The target is a DUF4369 domain-containing protein from Flavobacteriaceae.

Target sequence: MKKQKLTLLLLTLIISIGNAQNNWVEGSLILKNGDTITGNLKLPLINKGALINSHKIKFKKNENDEEMKYDNTNVNKAIIKERNNEIAIYEYVKTSRSKYQLFKLIEFKKMKLYARIVSNSTMSPNMIGGQRGFTSSTYYSSQDNEFYALRKNEKIASPLITLPTNISASLFTKSFRKRAMKYFSDCPSLVKKLKKRKFRESQILEVIAEYDSCE

Starting minibinder sequence: SINPEAADTLYNFMAESLFDARKRHLAEGGSNEDARKLVRRLERMKRDSDAPGQRIYRRYIERMLRILREREQ

The two are predicted to dock like this:
């Protein structure tokens, strides 16, 4: 009993140490009305395998308070204290004509680069077997890092990079080179370098720096 | 020139993303062999960060490795 409780506590602590997406963390919301509210935030984690997803931020002033929900209609930005006391900024970003999603701000000088984690959780049909000991089939889960870009003249962010992070699956990325060549097509010198495979997706900041010098 | 604040933020994001993926993998009954594959991948990325154009990322790759190694105990 006590050893199992301690083990569960340690597992809970390990699970709670991580990204602000789907974890309660200290932070603040800067609201569109000018107010700043400070407390505990839980940022959304989109599951592309689920029928229903929420892009809302959950907020509690204190642990015992009722949960409040905020979204792109009333939030300007979320400010999160991350694991090493570093500050992270999250903003709602338009990803289609009708959709806003919450992203971590990465690059912000001339153009913006945004990142988020998404999950893909799939349940195989369960065979609840009383005979011969059929077991639940495998719960398949994957996690992707999505990177979106937004230039000053744009209202809708464009996806550039999708990186799977699932440990148990082969790494498979969308074609960064083709997406970047299209997105940065107004900088022919950068497109030429991209076509020659001068940059990998891990060098996105070098690509942005190159693009900034075109303008 | 690369924005150093953006580089810090990018590698913090990557480190926490890898940490969350490993946490989920272990909670879902994932094997130790898959965790070792992730460590080997990060060690390869660290070696690549010694190239002249990539040294800015070395510190943050080392941070990611430290996080994963601490959780293996």
């Amino acid at each position: 009993m006590k050893k199992q409780k301690l083990t569960l506590l340690l597992l809970t602590l390990i699970i709670s140490i991580g990204n602000a997406q789907n974890n309660w963390v200290e932070g603040s919301l800067i609201l569109k009305n000018g107010d700043t509210i400070t407390g505990n935030l839980k940022l959304p984690l989109i599951n592309k395998g689920a029928l229903i997803n929420s892009h809302k931020i959950k907020f509690k002033k204190n642990e015992n308070d009722e949960e409040m929900k905020y979204d792109n209609t009333n939030v300007n930005k979320a400010i999160i204290k991350e694991r090493n006391n570093e500050i992270a900024i999250y903003e709602y970003v338009k990803t289609s004509r009708s959709k806003y999603q919450l992203f971590k701000l990465i690059e912000f000088k001339k153009m913006k680069l945004y990142a988020r984690i998404v999950s893909n959780s799939t349940m195989s049909p369960n065979m609840i077997g009383g005979q011969r000991g059929f077991t639940s089939s495998t719960y398949y889960s994957s996690q992707d890092n999505e990177f979106y870009a937004l230039r000053k003249n744009e209202k809708i962010a464009s996806p550039l990079i999708t990186l799977p992070t699932n440990i148990s699956a082969s790494l498979f990325t969308k074609s960064f080179r083709k997406r970047a060549m299209k997105y940065f097509s107004d900088c022919p010198s950068l497109v030429k370098k991209l076509k020659k495979r001068k940059f990998r997706e891990s060098q996105i900041l070098e690509v942005i720096a190159e693009y900034d010098s075109c303008e | 020139s690369i924005n150093p604040e953006a580089a810090d933020t990018l590698y913090n994001f990557m480190a926490e993303s890898l940490f969350d993926a490993r946490k989920r993998h272990l909670a879902e009954g994932g094997s130790n062999e898959d965790a070792r594959k992730l460590v080997r991948r990060l060690e390869r990325m660290k070696r690549d960060s010694d190239a002249p154009g990539q040294r800015i990322y070395r510190r943050y790759i080392e941070r990611m490795l430290r996080i994963l190694r601490e959780r293996e105990q």

Nothing here is measured in the laboratory: all structures and effects on binding are computed predictions.

Round 1 makes the swap F19Y in the binder's first helix, and it is predicted to be neutral. Phe19 rests against target Ile17, whereas the tyrosine only grazes target Arg83. Binder Asp34 also leaves target Ile167. Giving up these contacts at no apparent cost suggests that they contribute little. The starting sequence remains the best design so far.

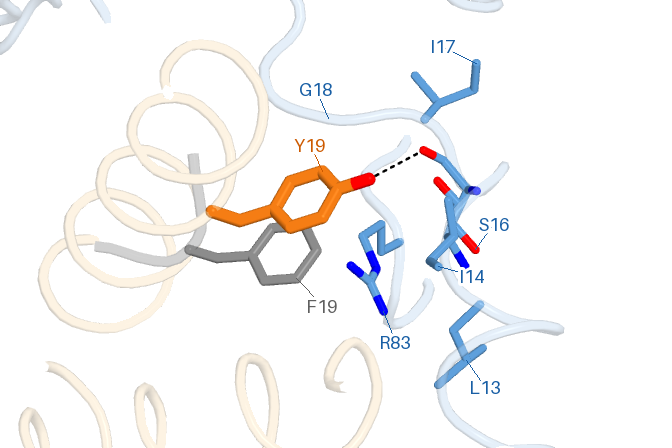
F19Y near target Ile17, Gly18 and Arg83, with the old side chain in gray, the new one in orange and target residues in blue. Each close-up shows one of several predicted models, with close polar atoms joined by dashes; a bond that most other predictions lack is treated as absent in the text.

In round 2, N3Y gives a predicted loss. Asn3, in the binder's opening loop, hydrogen bonds to target Glu107 and lies against target Lys109. The tyrosine merely brushes target Phe108 and Lys109, so the larger ring seems to find no packing that would make up for the missing bond. Asn3 stays.

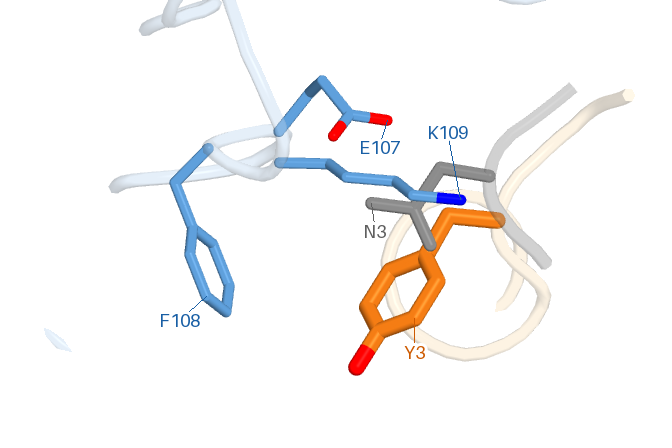
N3Y beside target Glu107, Phe108 and Lys109.

Round 3 tries E28T, with no appreciable predicted change. Glu28, in the binder's first helix, is only at the fringe of target Tyr139 and Ser141, and threonine is just as loosely associated with target Ser137. A hydrogen bond appears between binder Arg24 and target Gln143 without a net benefit, and the swap is not kept.

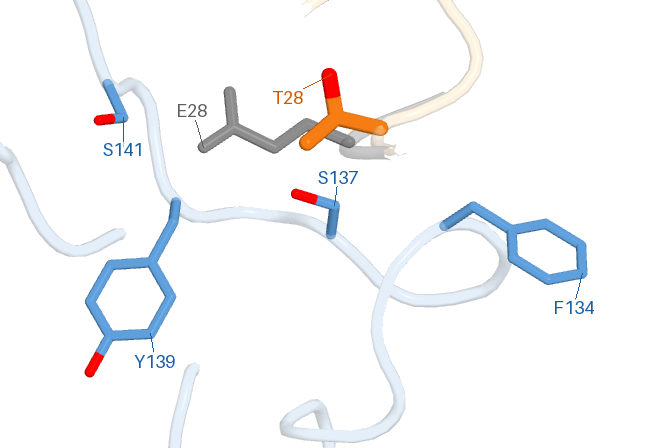
E28T with target Phe134, Ser137, Tyr139 and Ser141.

At the same position, E28M in round 4 is also predicted to be neutral. The long, nonpolar methionine does settle against target Tyr139 and Ser141, which glutamate hardly reaches. Since acidic, small polar and hydrophobic side chains all fare alike, this patch probably matters little. The binder retains Glu28.

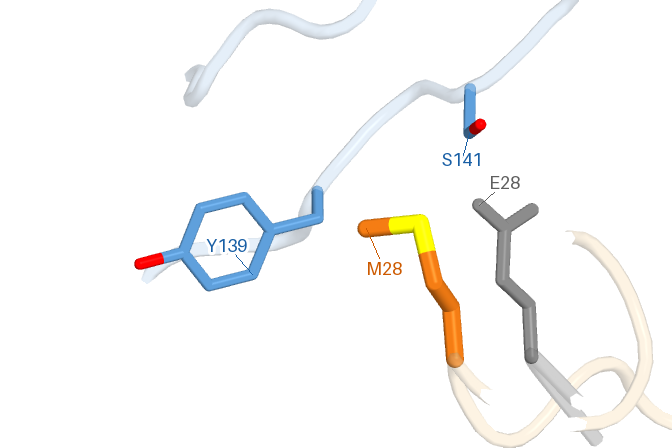
E28M next to target Tyr139 and Ser141.

Round 5, S17Y, brings a large predicted loss. From the middle of the binder's first helix, Ser17 touches target Ile117 and hydrogen bonds to target Asn145. With tyrosine there, the binder cannot be placed reliably on the target, so there are no new contacts to interpret. A likely reason is that the ring is too bulky for this closely fitted polar site. The swap is discarded.

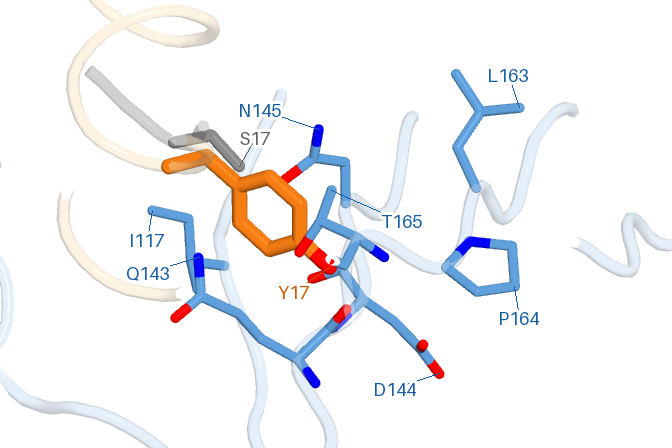
S17Y, with the variant superimposed on the earlier design's pose, among target Ile117, Asn145 and Leu163.

A21P, in round 6, is predicted to be strongly deleterious. Binder Ala21 sits against target Thr165, while the proline variant has no dependable bound arrangement. Proline lacks the backbone amide hydrogen that a helix uses for its internal hydrogen bonds, so it may distort the first helix, which supplies most of the interface. Ala21 is retained.

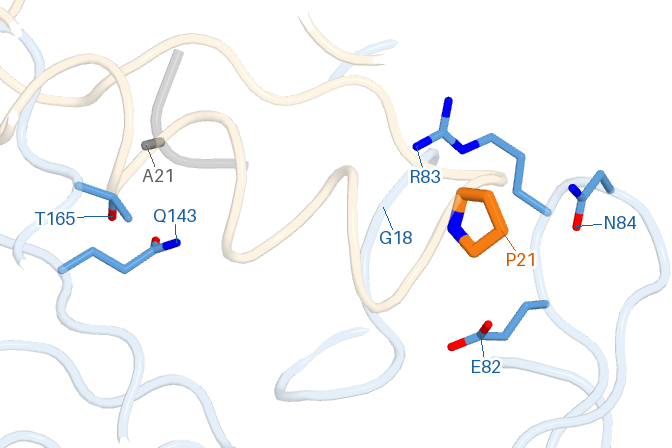
A21P, with the variant overlaid on the earlier design's pose, near target Arg83, Gln143 and Thr165.

Round 7 introduces A51P, which is predicted to be beneficial. Neither residue holds a steady contact with the target from this position in the third helix, but the binder shifts. Its Arg22 and Arg41 gain hydrogen bonds to the backbone of target Thr165 and Pro164, respectively, and its Lys37 replaces its Asp34 against target Ile167. The effect appears indirect: proline restricts the backbone and may change how the helices sit together. A51P is carried forward in the new best design so far.

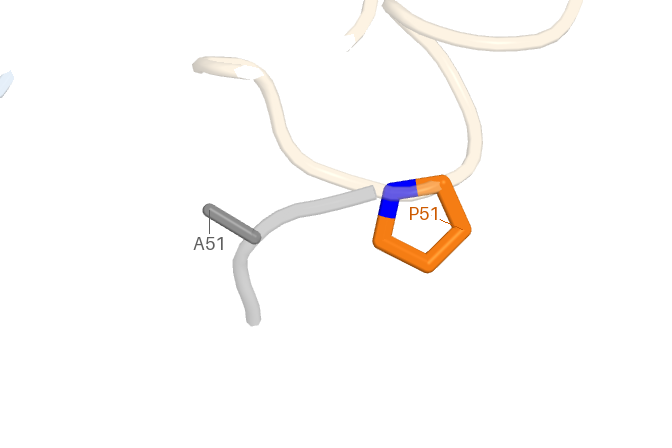
A51P, with the old binder superimposed on the new pose and no target residue near enough to draw.

In round 8, R71K produces a predicted loss. Arg71, near the end of the binder's third helix, has no lasting target contact, and lysine only skims target Ile14. The binder moves, gaining hydrogen bonds from its Ser17 backbone to target Gln143 and from its Glu28 to target Ser141. However, binder Leu10 leaves target Ile106, and binder Arg22 loses its bond to target Thr165. These losses may outweigh the additions, and Arg71 stays.

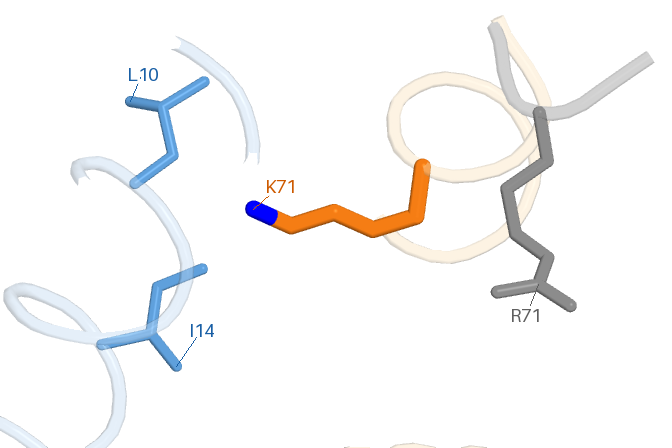
R71K, with the old binder overlaid on the new pose, near target Leu10 and Ile14.

The swap in round 9, R41K, is predicted to be neutral. Arg41, in the binder's second helix, bonds to the backbone of target Pro164 and leans on target Ile167, while the shorter lysine scarcely reaches Pro164. Meanwhile binder Met14 gains packing against target Phe147 and Leu163. Either this compensates or the arginine's contacts are dispensable. The best design so far is unchanged.

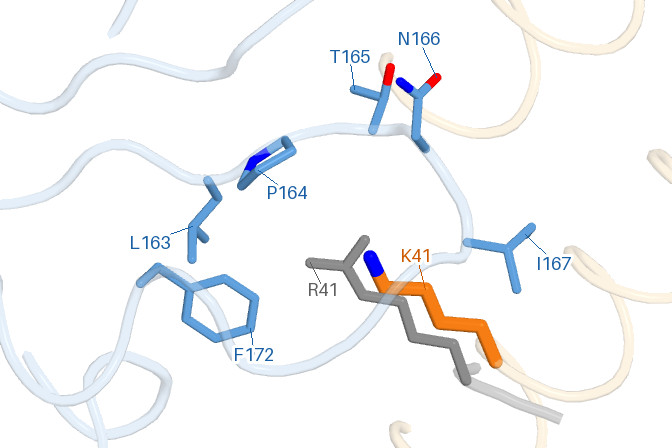
R41K alongside target Pro164, Thr165 and Ile167.

Round 10 tests Y60M, and the result is a predicted loss. From the binder's third helix, Tyr60 both hydrogen bonds to target Arg83 and lies against it. Methionine has neither the hydroxyl nor the flat ring that suit an arginine partner, and it makes no stable contact. The binder also shifts, parting its Leu10 from target Ile106 and breaking the bond from its Arg22 to target Thr165. Relief of a like-charge approach between binder Arg63 and target Arg83 is apparently not enough to compensate, and Tyr60 is kept.

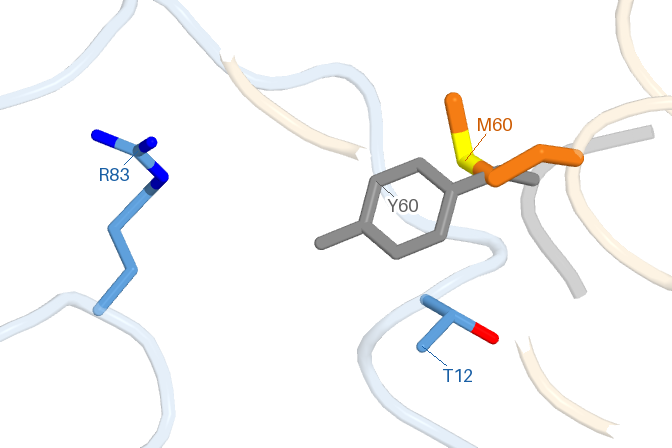
Y60M with target Thr12 and Arg83.

H25F is predicted to be deleterious in round 11. Neither side chain at this first-helix position engages the target steadily, so direct contacts do not explain the result. The binder repositions, with its Asn3, Asp20 and Arg24 gaining packing against target Glu107, Asn19 and Gln143, respectively. Again, though, its Leu10 loses target Ile106 and its Arg22 loses the bond to target Thr165. The swap is dropped.

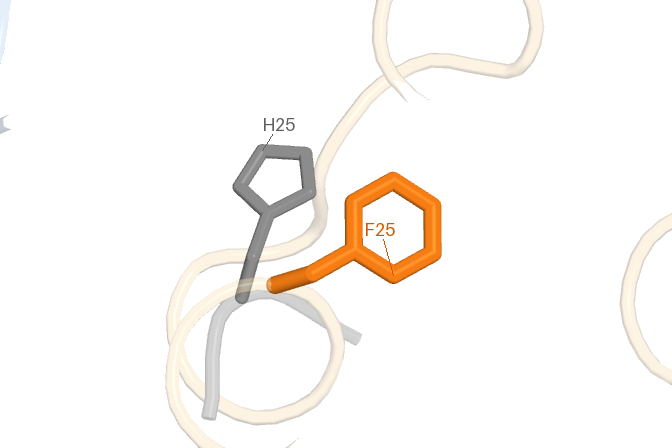
H25F, with no target residue close enough to be shown.

Round 12 returns to binder position 71 with R71A, another predicted loss. Alanine, like arginine, has no persistent target partner. Binder Met14 picks up target Phe147 and Leu163, but the bond from binder Arg22 to target Thr165 disappears. Because lysine also fares worse here, positive charge alone is unlikely to explain the preference. Arginine may instead support the binder's own structure, and it stays.

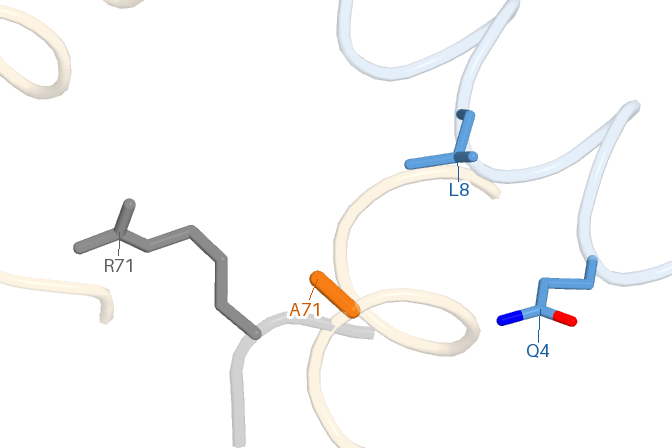
R71A near target Gln4 and Leu8.

With S17N, round 13 yields a predicted gain. Asparagine preserves the serine's contact with target Ile117 and its hydrogen bond to target Asn145, and adds a bond to target Asn19. Its compact amide can both donate and accept hydrogen bonds, which plausibly lets it bridge these residues in a space that does not suit tyrosine.

Elsewhere, binder Ile2 trades target Glu206 for the nonpolar Phe108, Ile208 and Ala209, which may also help, while binder Asn3 lets go of target Glu107 and Lys109. S17N joins A51P in the best design so far.

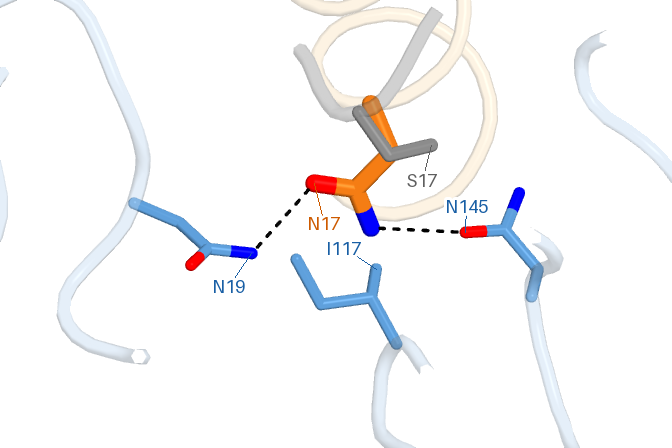
S17N among target Asn19, Ile117 and Asn145.

In round 14, M14Y causes a large predicted loss. Met14, in the binder's first helix, now nestles against target Phe147 and Leu163. Tyrosine keeps the leucine contact but exchanges Phe147 for the polar target Asn145, suggesting that a rigid ring fits this hydrophobic patch less well than a flexible chain. Binder Ile2 also retreats from its new nonpolar partners to target Glu206, although binder Asn3 regains its bond to target Glu107. Met14 remains.

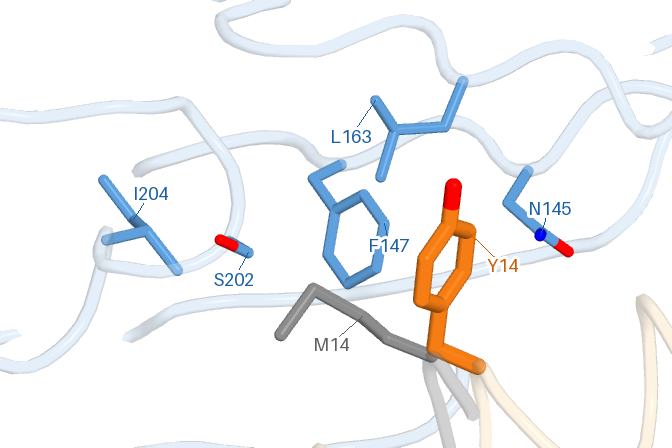
M14Y with target Asn145, Phe147 and Leu163.

Round 15, K23F, is predicted to be strongly deleterious. In the best design so far, Lys23 of the first helix has no steady target contact, and phenylalanine finds none either. The binder shifts, separating its Leu10 from target Leu113 and its Asp48 from target Gln203. The harm seems indirect, and the contacts do not readily account for its size. The swap is not adopted.

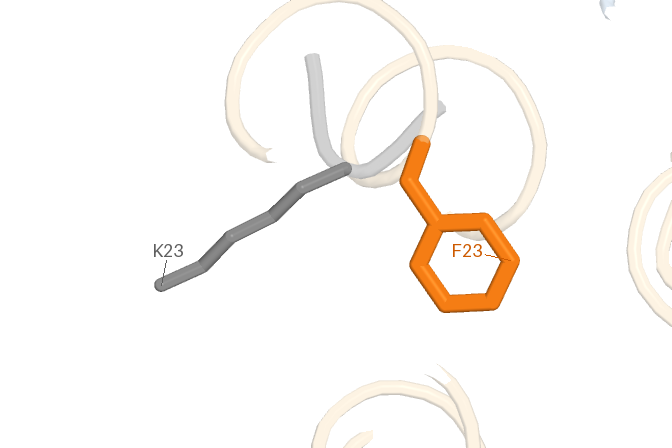
K23F, with the old binder superimposed on the new pose and no target residue within drawing range.

A6K gives a predicted loss in round 16. Ala6, early in the binder's first helix, touches target Phe108. Lysine maintains that contact and adds a hydrogen bond to the backbone of target Glu107, while binder Lys37 loses target Ile167. Confining a long, charged side chain beside a nonpolar surface may cost more than the bond returns. Ala6 is kept.

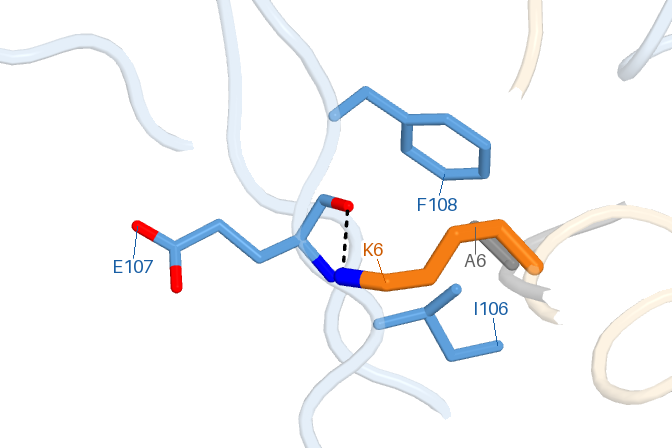
A6K beside target Ile106, Glu107 and Phe108.

Round 17 makes the neighbouring swap A7M, and the predicted loss is large. Both side chains lie against target Leu205, and farther along the first helix, binder Glu16 stops packing against target Arg83. Methionine may crowd a spot where alanine lets the helix approach closely, though the contacts alone do not explain so large an effect. Ala7 stays.

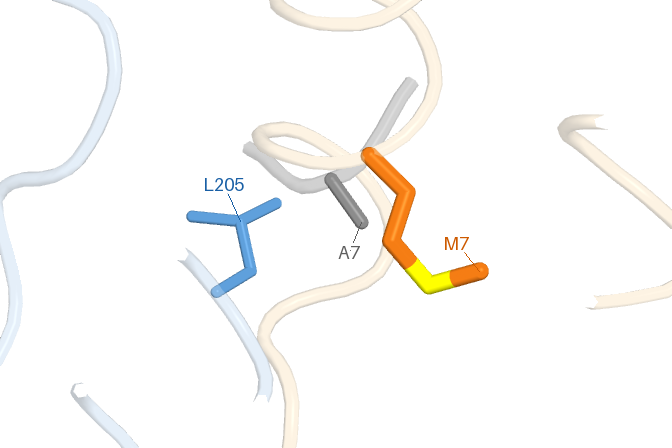
A7M next to target Leu205.

The best design overall comes from round 13. It carries A51P and S17N, which together give a large predicted gain over the start.

Final sequence: SINPEAADTLYNFMAENLFDARKRHLAEGGSNEDARKLVRRLERMKRDSDPPGQRIYRRYIERMLRILREREQ

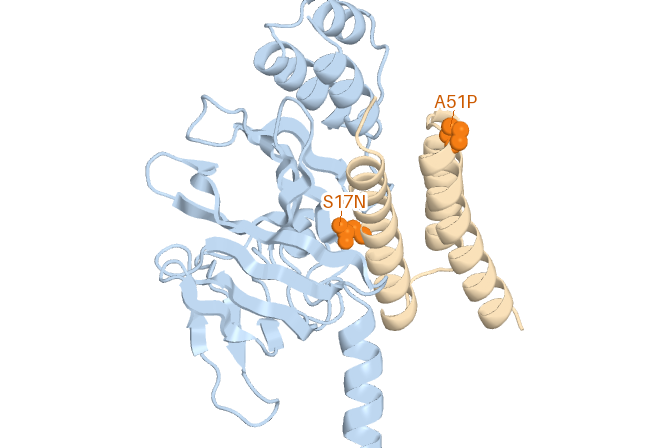
The whole final complex, with the target in pale blue, the binder in pale orange and the side chains changed by S17N and A51P as orange spheres.

For this target, the predictions favor a helix with a closely fitted hydrophobic face. Binder Leu10 meets target Ile106, Leu113, Phe147, Ile204 and Leu205. Binder Phe13 covers the adjoining strands around target Ala115 and Phe147, and binder Ile2 extends the packing to target Phe108 and Ile208. The roles of these binder residues are inferred from contacts, since none is swapped. On the same helix, flexible methionine is preferred to tyrosine at position 14, and alanine to the longer side chains tried at 6 and 7.

Around that core, the predictions favor well-placed polar groups: a compact amide at binder position 17 to bridge target Asn19 and Asn145, and tyrosine rather than methionine at 60. The binder's acidic Glu16 and Asp20 pair with target Arg83, and its Asp48 pairs with target Arg200. Away from the interface, the binder does better with proline at 51 and with Lys23, His25 and Arg71 left in place, while positions 19, 28 and 41 tolerate the swaps tried.

The changes the predictions most strongly disfavor in the binder are tyrosine at 14 or 17, methionine at 7, phenylalanine at 23, and proline at 21 within the main binding helix.